# Reshaping a nanobody against a stress-response barrel protein

The target was a stress-response A/B barrel domain-containing protein from Alphaproteobacteria, possibly a single domain of it.

Target sequence: MLLTRNRINRDVSAVTARPTLRHVVFFSAKDKADIPAIVEGLQLLSAIPHSTVFEVRQNNHRDALSSEVDVIVYAEFDSAEALSAYKADPLYEASIKAVRPLRDMRIAADF

Starting nanobody (numbered sequentially, without an antibody scheme): EVQLVESGGGVVQPGGSLRLSCVASRIDFSESFMAWYRQTPGNQRDWLATINLLGIPRYADSVKGRFTVSRDNAKNTVYLQMNSLRPEDTALYYCRDLGTNYWGQGTLVTVSS

Here is the predicted structure of the unmutated complex.
């Protein structure tokens, strides 16, 4: 009963909807006192159209295995073309210019 | 090289107001992302406010509602209007251009009776 019930009762809703494209960028600050300024530089990206979801968040450091990430950008797009249009917006370059002097690490992944 | 010159500091009683100015030179000011910080002796510089190239301001919780940042692109100047000042606002105040990572030399604000 127990093993059979657990295999049957899996929550299918966890696999039903996925965005077409997720864009995740991790940042670290050269100086931790600059984390607020990095957040505000990245928040400029929220004024760019094309994303269906956009967030800038500070790492809450709940994971014990790593501590290198300070700020996260998470965005969702309906297509690769939308992501390309987002990166082509003049505000994208303006955000890079504000953040690049302050950040150390930048790691991006799309999936 | 970028130069940032703060002014407007001084001595004021609790509850008082001051307006700080920061004049920038040798930058493309209309494309700049400007910030205000303050520093007390023995401590790190604390972020207070930013104003981006779109003129949108953001504030640290400690000063939200009391301080207002603004910019005048024709004068290459960013301002910090400080109202309802408290003794804990006593500090050296700096402006900063985030894109070039240059700092001004600071202007001293002292809030005491």
């Amino acid at each position: 009963m127990l093993l059979t019930r657990n295999r049957i009762n899996r929550d299918v809703s966890a696999v039903t909807a996925r965005p077409t494209l997720r864009h995740v960028v991790f940042f670290s600050a050269k100086d931790k006192a600059d984390i607020p300024a990095i957040v505000e530089g990245l928040q400029l990206l929220s004024a760019i159209p094309h994303s269906t979801v956009f967030e800038v968040r500070q790492n809450n450091h709940r994971d014990a295995l790593s501590s290198e990430v300070d700020v996260i950008v998470y965005a969702e797009f309906d297509s690769a073309e939308a992501l390309s249009a987002y990166k082509a917006d003049p505000l994208y370059e303006a955000s890079i210019k504000a953040v690049r002097p302050l950040r150390d690490m930048r790691i991006a992944a799309d999936f | 090289e970028v130069q940032l010159v703060e002014s407007g500091g001084g001595v004021v009683q609790p509850g008082g107001s001051l307006r700080l100015s920061c004049v920038a030179s040798r930058i493309d000011f209309s494309e700049s992302f400007m910030a205000w910080y303050r520093q007390t002796p023995g401590n790190q510089r604390d972020w207070l406010a930013t104003i981006n190239l779109l003129g949108i301001p953001r504030y640290a919780d400690s000063v939200k509602g009391r301080f207002t940042v603004s910019r005048d692109n024709a004068k290459n100047t960013v301002y910090l209007q400080m109202n309802s000042l408290r003794p804990e606002d006593t500090a050296l105040y700096y402006c900063r251009d985030l894109g070039t990572n240059y700092w001004g030399q600071g202007t001293l604000v002292t809030v005491s009776s």

All structures and outcomes here came from computer prediction rather than measurement, and real binding may differ.

## 1. R58→K, L98→F, G99→S

The starting nanobody served as the first template, the best design so far. Its R58, in CDR2, formed a salt bridge with target E40. In CDR3, L98 rested against target A37, and G99 grazed target K97, A98 and P101.

With these substitutions, the variant came out far behind in the prediction. F98 reached further, to target A98 and L102, while S99 added nothing. K58 still touched target E40 but lost the salt bridge, perhaps because lysine is shorter than arginine.

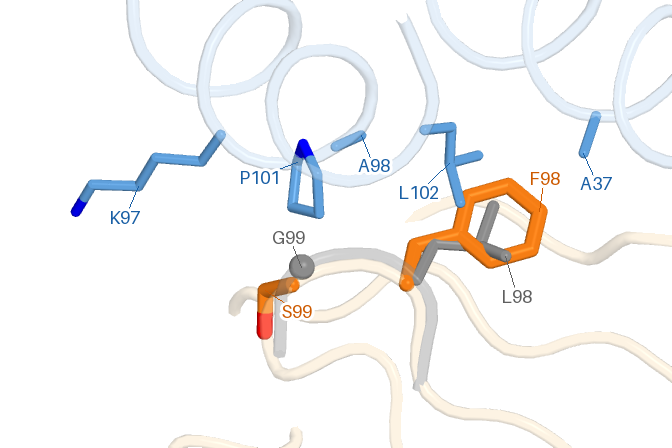
L98→F and G99→S near target A37, K97, A98, P101 and L102, with old side chains gray, new ones orange and target residues blue. Dashes in these pictures mark polar contacts in a single prediction; some don't hold up in repeat predictions, and the text doesn't count them.

## 2. T50→I, L53→G, R96→K

In CDR2, T50 lay against target E40, and L53 against target L44 and A94. R96, in CDR3, paired its charge with target D34.

This was a much poorer predicted binder, with no reliable placement on the target. Glycine removed a hydrophobic side chain and lysine may have weakened the salt bridge, but their effects could not be separated.

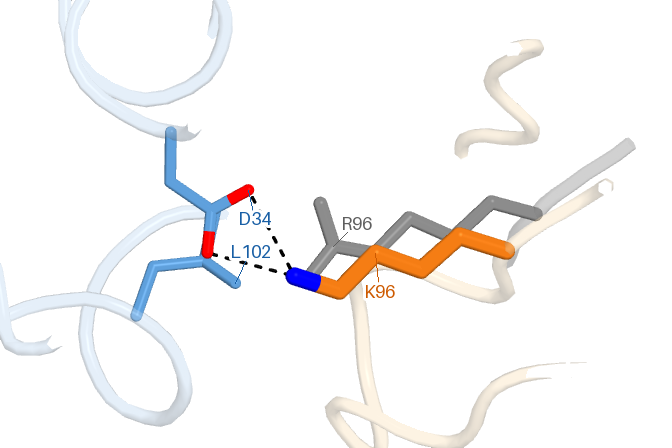
R96→K beside target D34 and L102.

## 3. L53→F, G99→I, N101→V

The binder's L53 sat on target L44 and A94. Its G99 and N101 only brushed the target around P101.

The prediction put the variant far behind and left its position uncertain. All the new side chains were hydrophobic, so greasiness alone was evidently not enough.

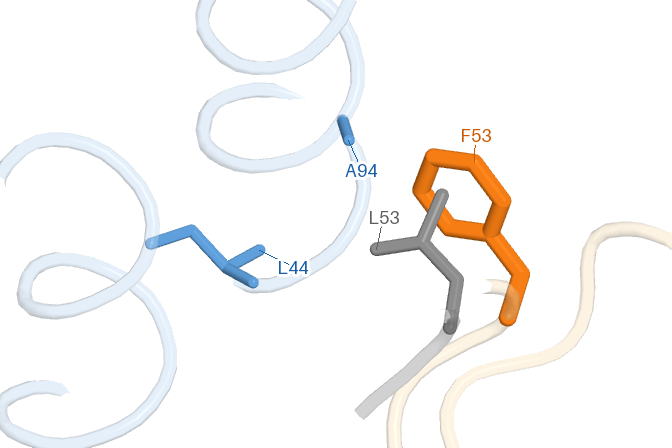
L53→F with target L44 and A94.

## 4. F33→Q, T50→I, L54→W

The ring of F33, in CDR1, covered target G41 and A98. T50 met target E40, and L54 leaned on target L44 and L91.

A much poorer predicted binder resulted, with no dependable pose. Polar glutamine may have suited that small nonpolar patch badly, or tryptophan may have been too bulky.

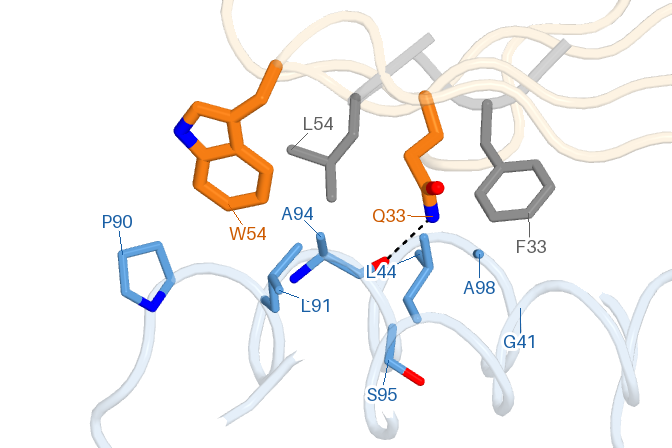
F33→Q and L54→W among target G41, L44, L91, A94 and A98.

## 5. F33→H, R58→L, R96→Y

The binder's F33 contacted target G41 and A98, while R58 and R96 formed salt bridges with target E40 and D34, respectively.

This variant fell far behind in the prediction and could not be placed with confidence. Giving up both charge pairs at once may have left too little to orient the nanobody.

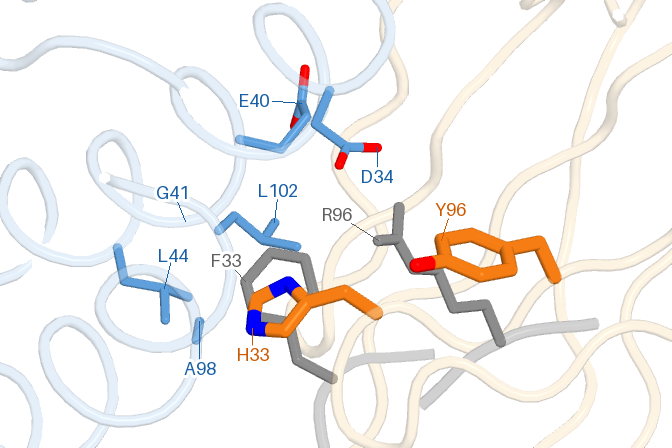
F33→H and R96→Y near target D34, G41, A98 and L102.

## 6. F33→I, L53→D, R58→M

Here F33 lay over target G41 and A98, L53 touched target L44 and A94, and R58 held its salt bridge with target E40.

The variant came out ahead in the prediction and became the template. The nanobody shifted: I33 now leaned on target K97, and D53 formed a salt bridge with that same lysine. M58 spread across target E40, G41, L44 and A98, a largely nonpolar patch suited to a flexible, uncharged side chain.

Framework residues Q44 and W47 gained contact with target A33 and A37, respectively, while D61 came near the like charge of target E40. The binder's L54 left target L44 and L91, and its L98 left target A37. The substitutions probably worked together to support the new pose.

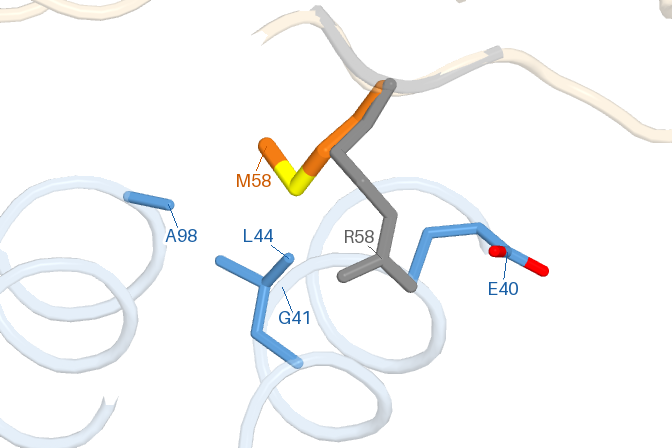
R58→M with target E40, G41, L44 and A98, the old binder laid onto the new pose.

## 7. N52→R, Y59→I, L98→R

In the new template, CDR2 residues N52 and Y59 skimmed target A94 and E40, respectively. L98 rested on target P101.

The variant was a far poorer predicted binder, and its pose was unresolved. Adding arginines near positively charged target K97 and R100 may have caused repulsion.

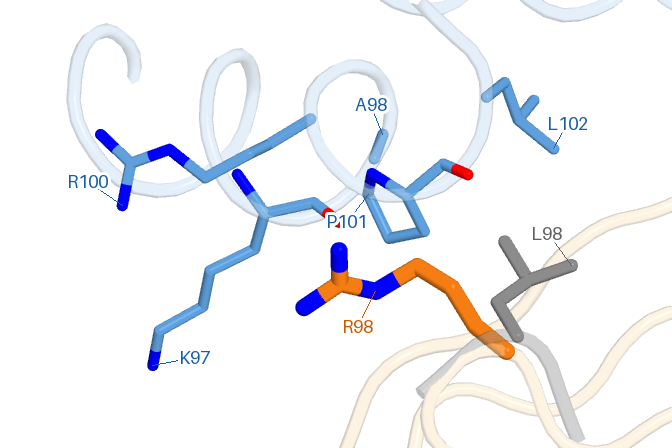
L98→R near target K97, R100, P101 and L102, the variant laid onto the template's pose.

## 8. D53→P, M58→R, G99→S

The binder's D53 paired with target K97, and M58 covered target E40, G41, L44 and A98. G99 had no consistent partner.

The variant landed far behind in the prediction, without a trustworthy pose. Proline could not keep the salt bridge, and arginine brought charge back to a patch that now seemed to favor nonpolar contact.

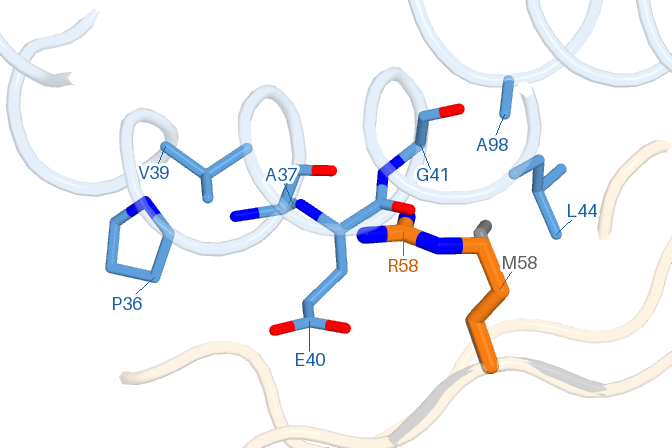
M58→R near target E40, G41, L44 and A98, the variant laid onto the template's pose.

## 9. I33→E, M58→L, L98→M

I33 touched target K97, M58 occupied the patch around target L44, and L98 met target P101.

These changes gave a much poorer predicted binder with no clear docking position. Glutamate might have been expected to attract target K97, but any such benefit was insufficient. Branched leucine may also have fitted less well than methionine.

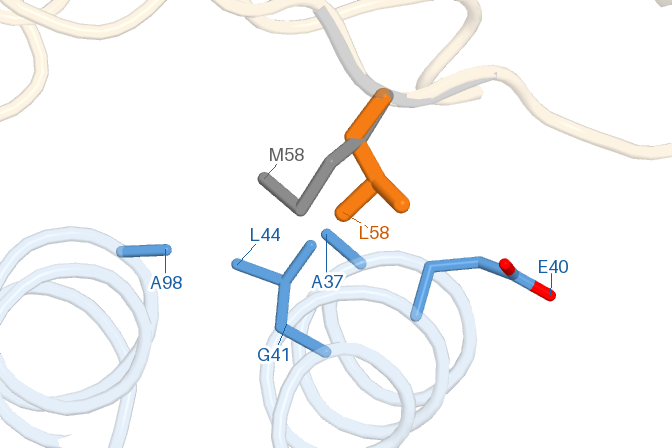
M58→L near target E40, G41, L44 and A98, the variant laid onto the template's pose.

## 10. S32→A, N52→M, Y59→P

S32, in CDR1, made no stable contact. N52 just reached target A94, and Y59 grazed target E40.

This was a better predicted binder and took over as the template. M52 settled onto target A94 and A98, whose small methyl groups suit a long nonpolar partner. That was the likeliest source of the gain, since A32 and P59 added no contacts. The improvement came despite the loss of a salt bridge between binder K64 and target E40.

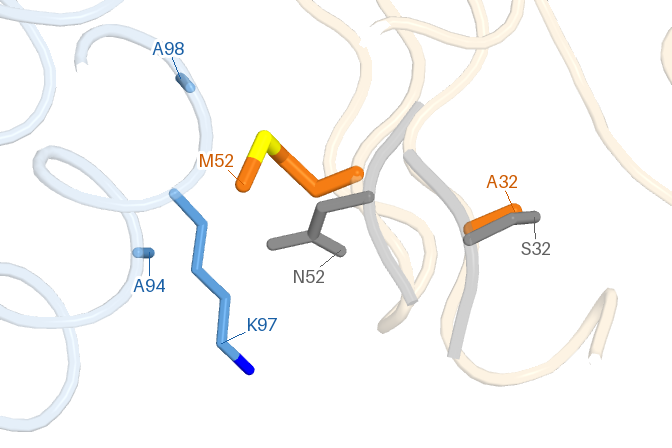
N52→M and S32→A, shown with target A94, K97 and A98.

## 11. D53→Y, I56→L, M58→H

D53 held target K97. I56, also in CDR2, lightly touched target L44 and L91, while M58 lay on target E40, L44 and A98.

The prediction left this variant far behind and gave it no firm pose. Tyrosine removed the negative charge facing the target's lysine, and histidine made position 58 more polar. Either could have hurt.

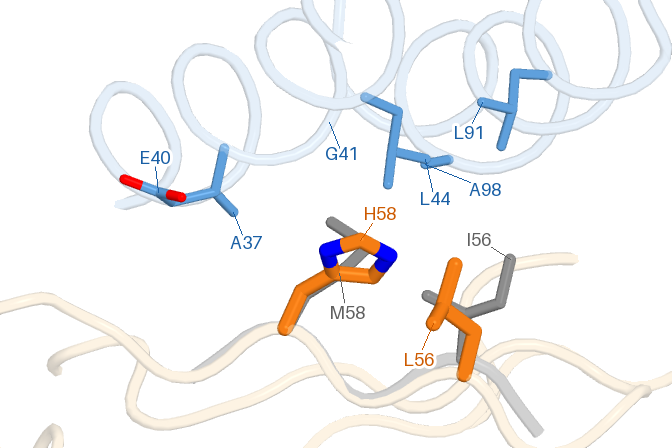
M58→H and I56→L near target E40, L44, L91 and A98, the variant laid onto the template's pose.

## 12. I33→V, I56→L, M58→F

I33 leaned on target K97, I56 skimmed target L44 and L91, and M58 contacted target E40, L44 and A98.

The variant came out about level in the prediction, so the template stayed. V33 largely withdrew from target K97, which M52 now touched. L56 rested on target L44, and F58 covered methionine's patch plus target G41. An aromatic ring thus seemed acceptable at 58, and I56→L alone was unlikely to explain variant 11.

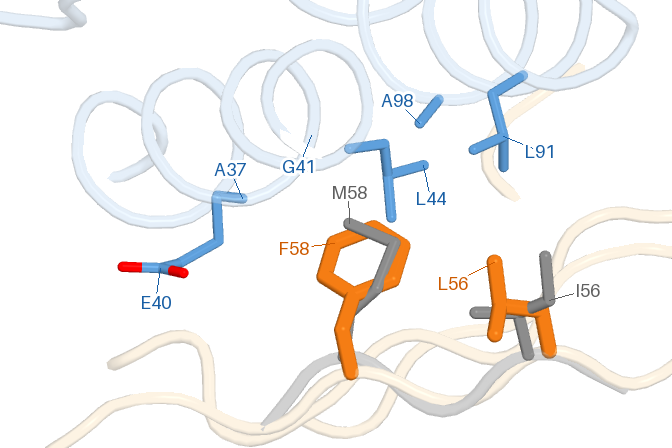
M58→F and I56→L against target E40, G41, L44, L91 and A98.

## 13. M52→N, D53→P, M58→R

M52 covered target A94 and A98, D53 paired with target K97, and M58 sat by target E40, L44 and A98.

The result was a far poorer predicted binder in a shifted pose. R58 regained its salt bridge with target E40, and T50 touched that glutamate again. N52, P53 and I33 gathered on target L44, while I33 left target K97 and W47 left target A37. The restored charge pair apparently could not replace the hold on the lysine.

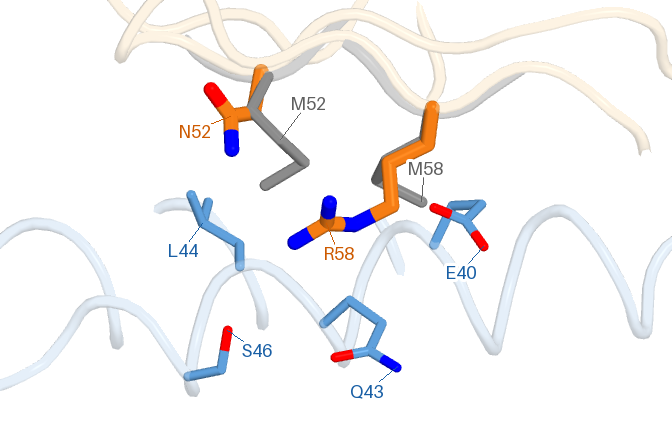
M58→R and M52→N with target E40, Q43, L44 and S46, the old binder laid onto the new pose.

## 14. I33→D, D53→W, P59→R

I33 and D53 both engaged target K97, through nonpolar contact and charge, respectively. P59 only brushed target E40.

In the prediction, the variant trailed far behind. D33 took over the salt bridge to target K97, W53 lay against that lysine, and binder E31 added a backbone hydrogen bond to it. R59 stayed marginal, but L98 lost target P101 and L102. Moving the acid may have pulled CDR3 out of place, suggesting that the salt bridge's location mattered.

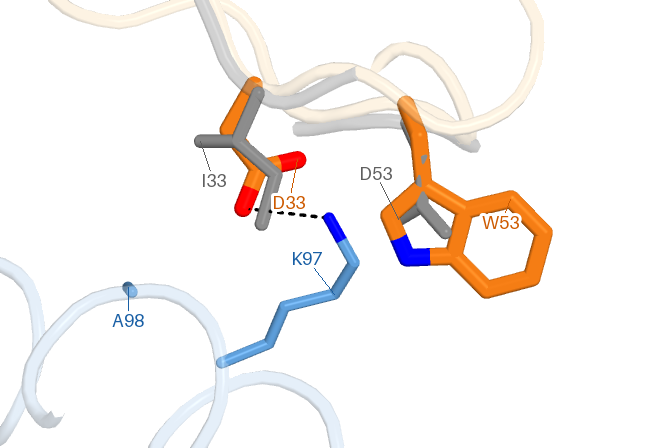
I33→D and D53→W beside target K97 and A98.

## 15. L54→V, P59→Y, G99→W

L54 had no lasting contact, P59 skimmed target E40, and G99 just reached target P101.

This variant moved ahead in the prediction and became the template. W99 lay across target K97, R100 and P101 and hydrogen-bonded to the backbone of K97, which M52 also now touched. Tryptophan offers a broad face for proline and the carbon chains of lysine and arginine, plus an NH donor. It probably drove the gain, as V54 and Y59 added no contacts.

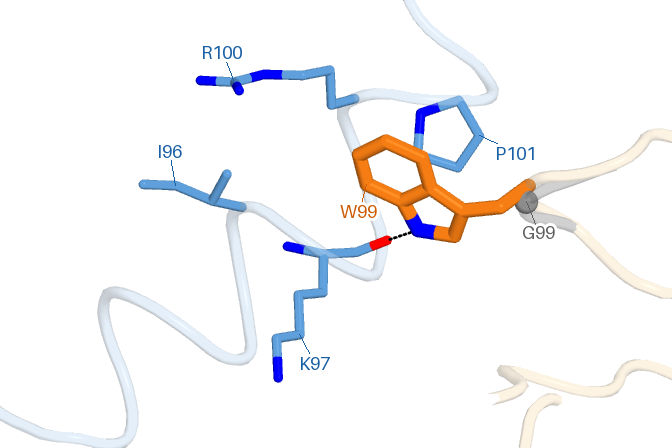
G99→W with target I96, K97, R100 and P101.

## 16. I33→V, Y59→M, L98→V

I33 rested on target K97, Y59 grazed target E40, and L98 met target P101 and L102.

The variant was neither a clearly better nor a clearly poorer predicted binder, and the template was kept. V98 preserved leucine's contacts, V33 loosened from target K97, and M59 remained peripheral. Slightly smaller hydrophobic residues seemed tolerable at 33 and 98.

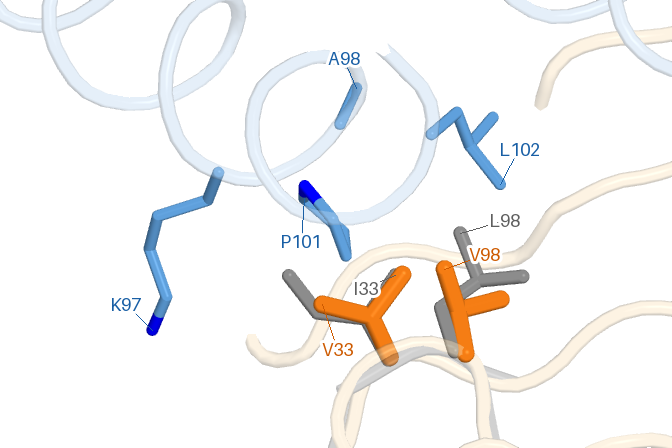
L98→V and I33→V near target K97, A98, P101 and L102.

## 17. M52→N, D53→P, W99→G

M52 spanned target A94, K97 and A98, D53 supplied the salt bridge to K97, and W99 covered target K97, R100 and P101.

The variant dropped far behind in the prediction, with no settled pose. It had shed most of the side chains surrounding the target's lysine, probably dismantling a central anchor.

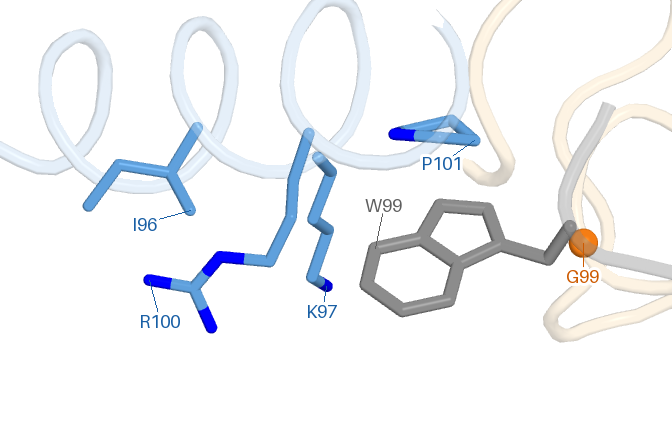
W99→G near target I96, K97, R100 and P101, the variant laid onto the template's pose.

## 18. M52→N, D53→L, W99→G

These substitutions restored the starting residues where M52, D53 and W99 had clustered around target K97.

This too was a much poorer predicted binder that could not be placed reliably. Leucine did not rescue the combination, so proline's rigidity was unlikely to be the whole explanation for variant 17.

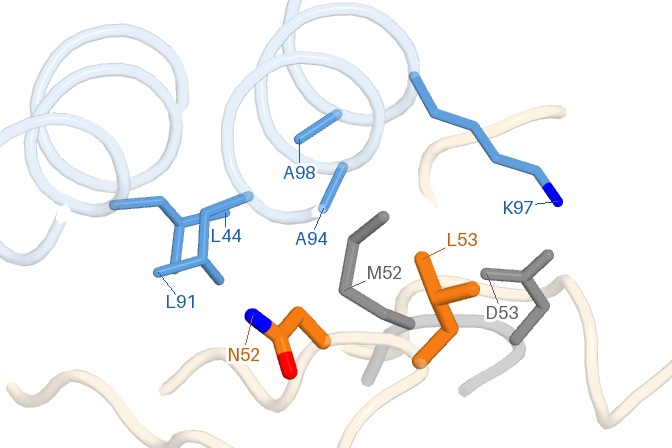
M52→N and D53→L, shown with target L44, L91, A94, K97 and A98.

## 19. I33→V, D53→S, L98→V

I33 touched target K97, D53 paired with its charge, and L98 lay on target P101 and L102.

The prediction placed the variant far behind, its pose undetermined. Both valines had been tolerated in variant 16, albeit alongside Y59→M, which points to D53→S. Serine is small and polar but lacks the negative charge that complements lysine.

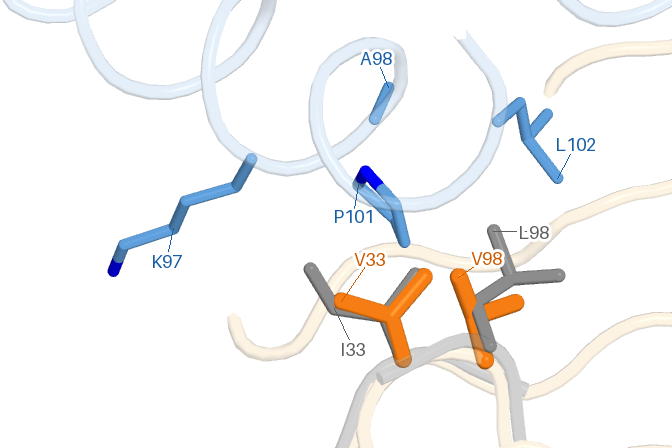
L98→V and I33→V near target K97, A98, P101 and L102, the variant laid onto the template's pose.

## What this target wants from a binder

Variant 15 was the best overall, a far better predicted binder than the start, with a confidently modelled interface. It carried S32→A, F33→I, N52→M, L53→D, L54→V, R58→M and G99→W.

Final sequence: EVQLVESGGGVVQPGGSLRLSCVASRIDFSEAIMAWYRQTPGNQRDWLATIMDVGIPMYADSVKGRFTVSRDNAKNTVYLQMNSLRPEDTALYYCRDLWTNYWGQGTLVTVSS

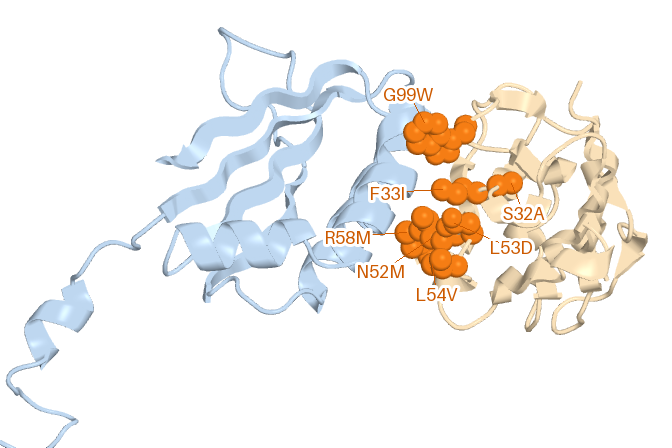
The final complex, with the target pale blue, the binder pale orange and side chains that differ from the start as orange spheres.

The predictions favor a binder that surrounds K97 on the target's helical face. Aspartate at binder position 53 supplies the charge, I33 and M52 provide nonpolar contact, and M52 extends over target A94 and A98. Tryptophan at 99 covers target K97, R100 and P101 and adds a backbone hydrogen bond.

Around that center, they favor methionine or phenylalanine at binder position 58, against target E40 and L44, and leucine or valine at 98, against target P101 and L102. Binder R96 and Y37 meet target D34 with a salt bridge and a hydrogen bond, respectively. In the framework, W47 covers target P36, A37 and E40, and Q44 touches target A33. Binder positions 32, 54 and 59 contribute little direct contact, and the possible repulsion between binder D61 and target E40 went untested.

Above all, the predictions argue against giving up the binder's D53: every variant that replaced it came out far behind, even with an acid moved to 33. More tentatively, since substitutions always came in groups, they disfavor charge at binder positions 33 and 98, replacing R96, and restoring arginine at 58 to chase target E40.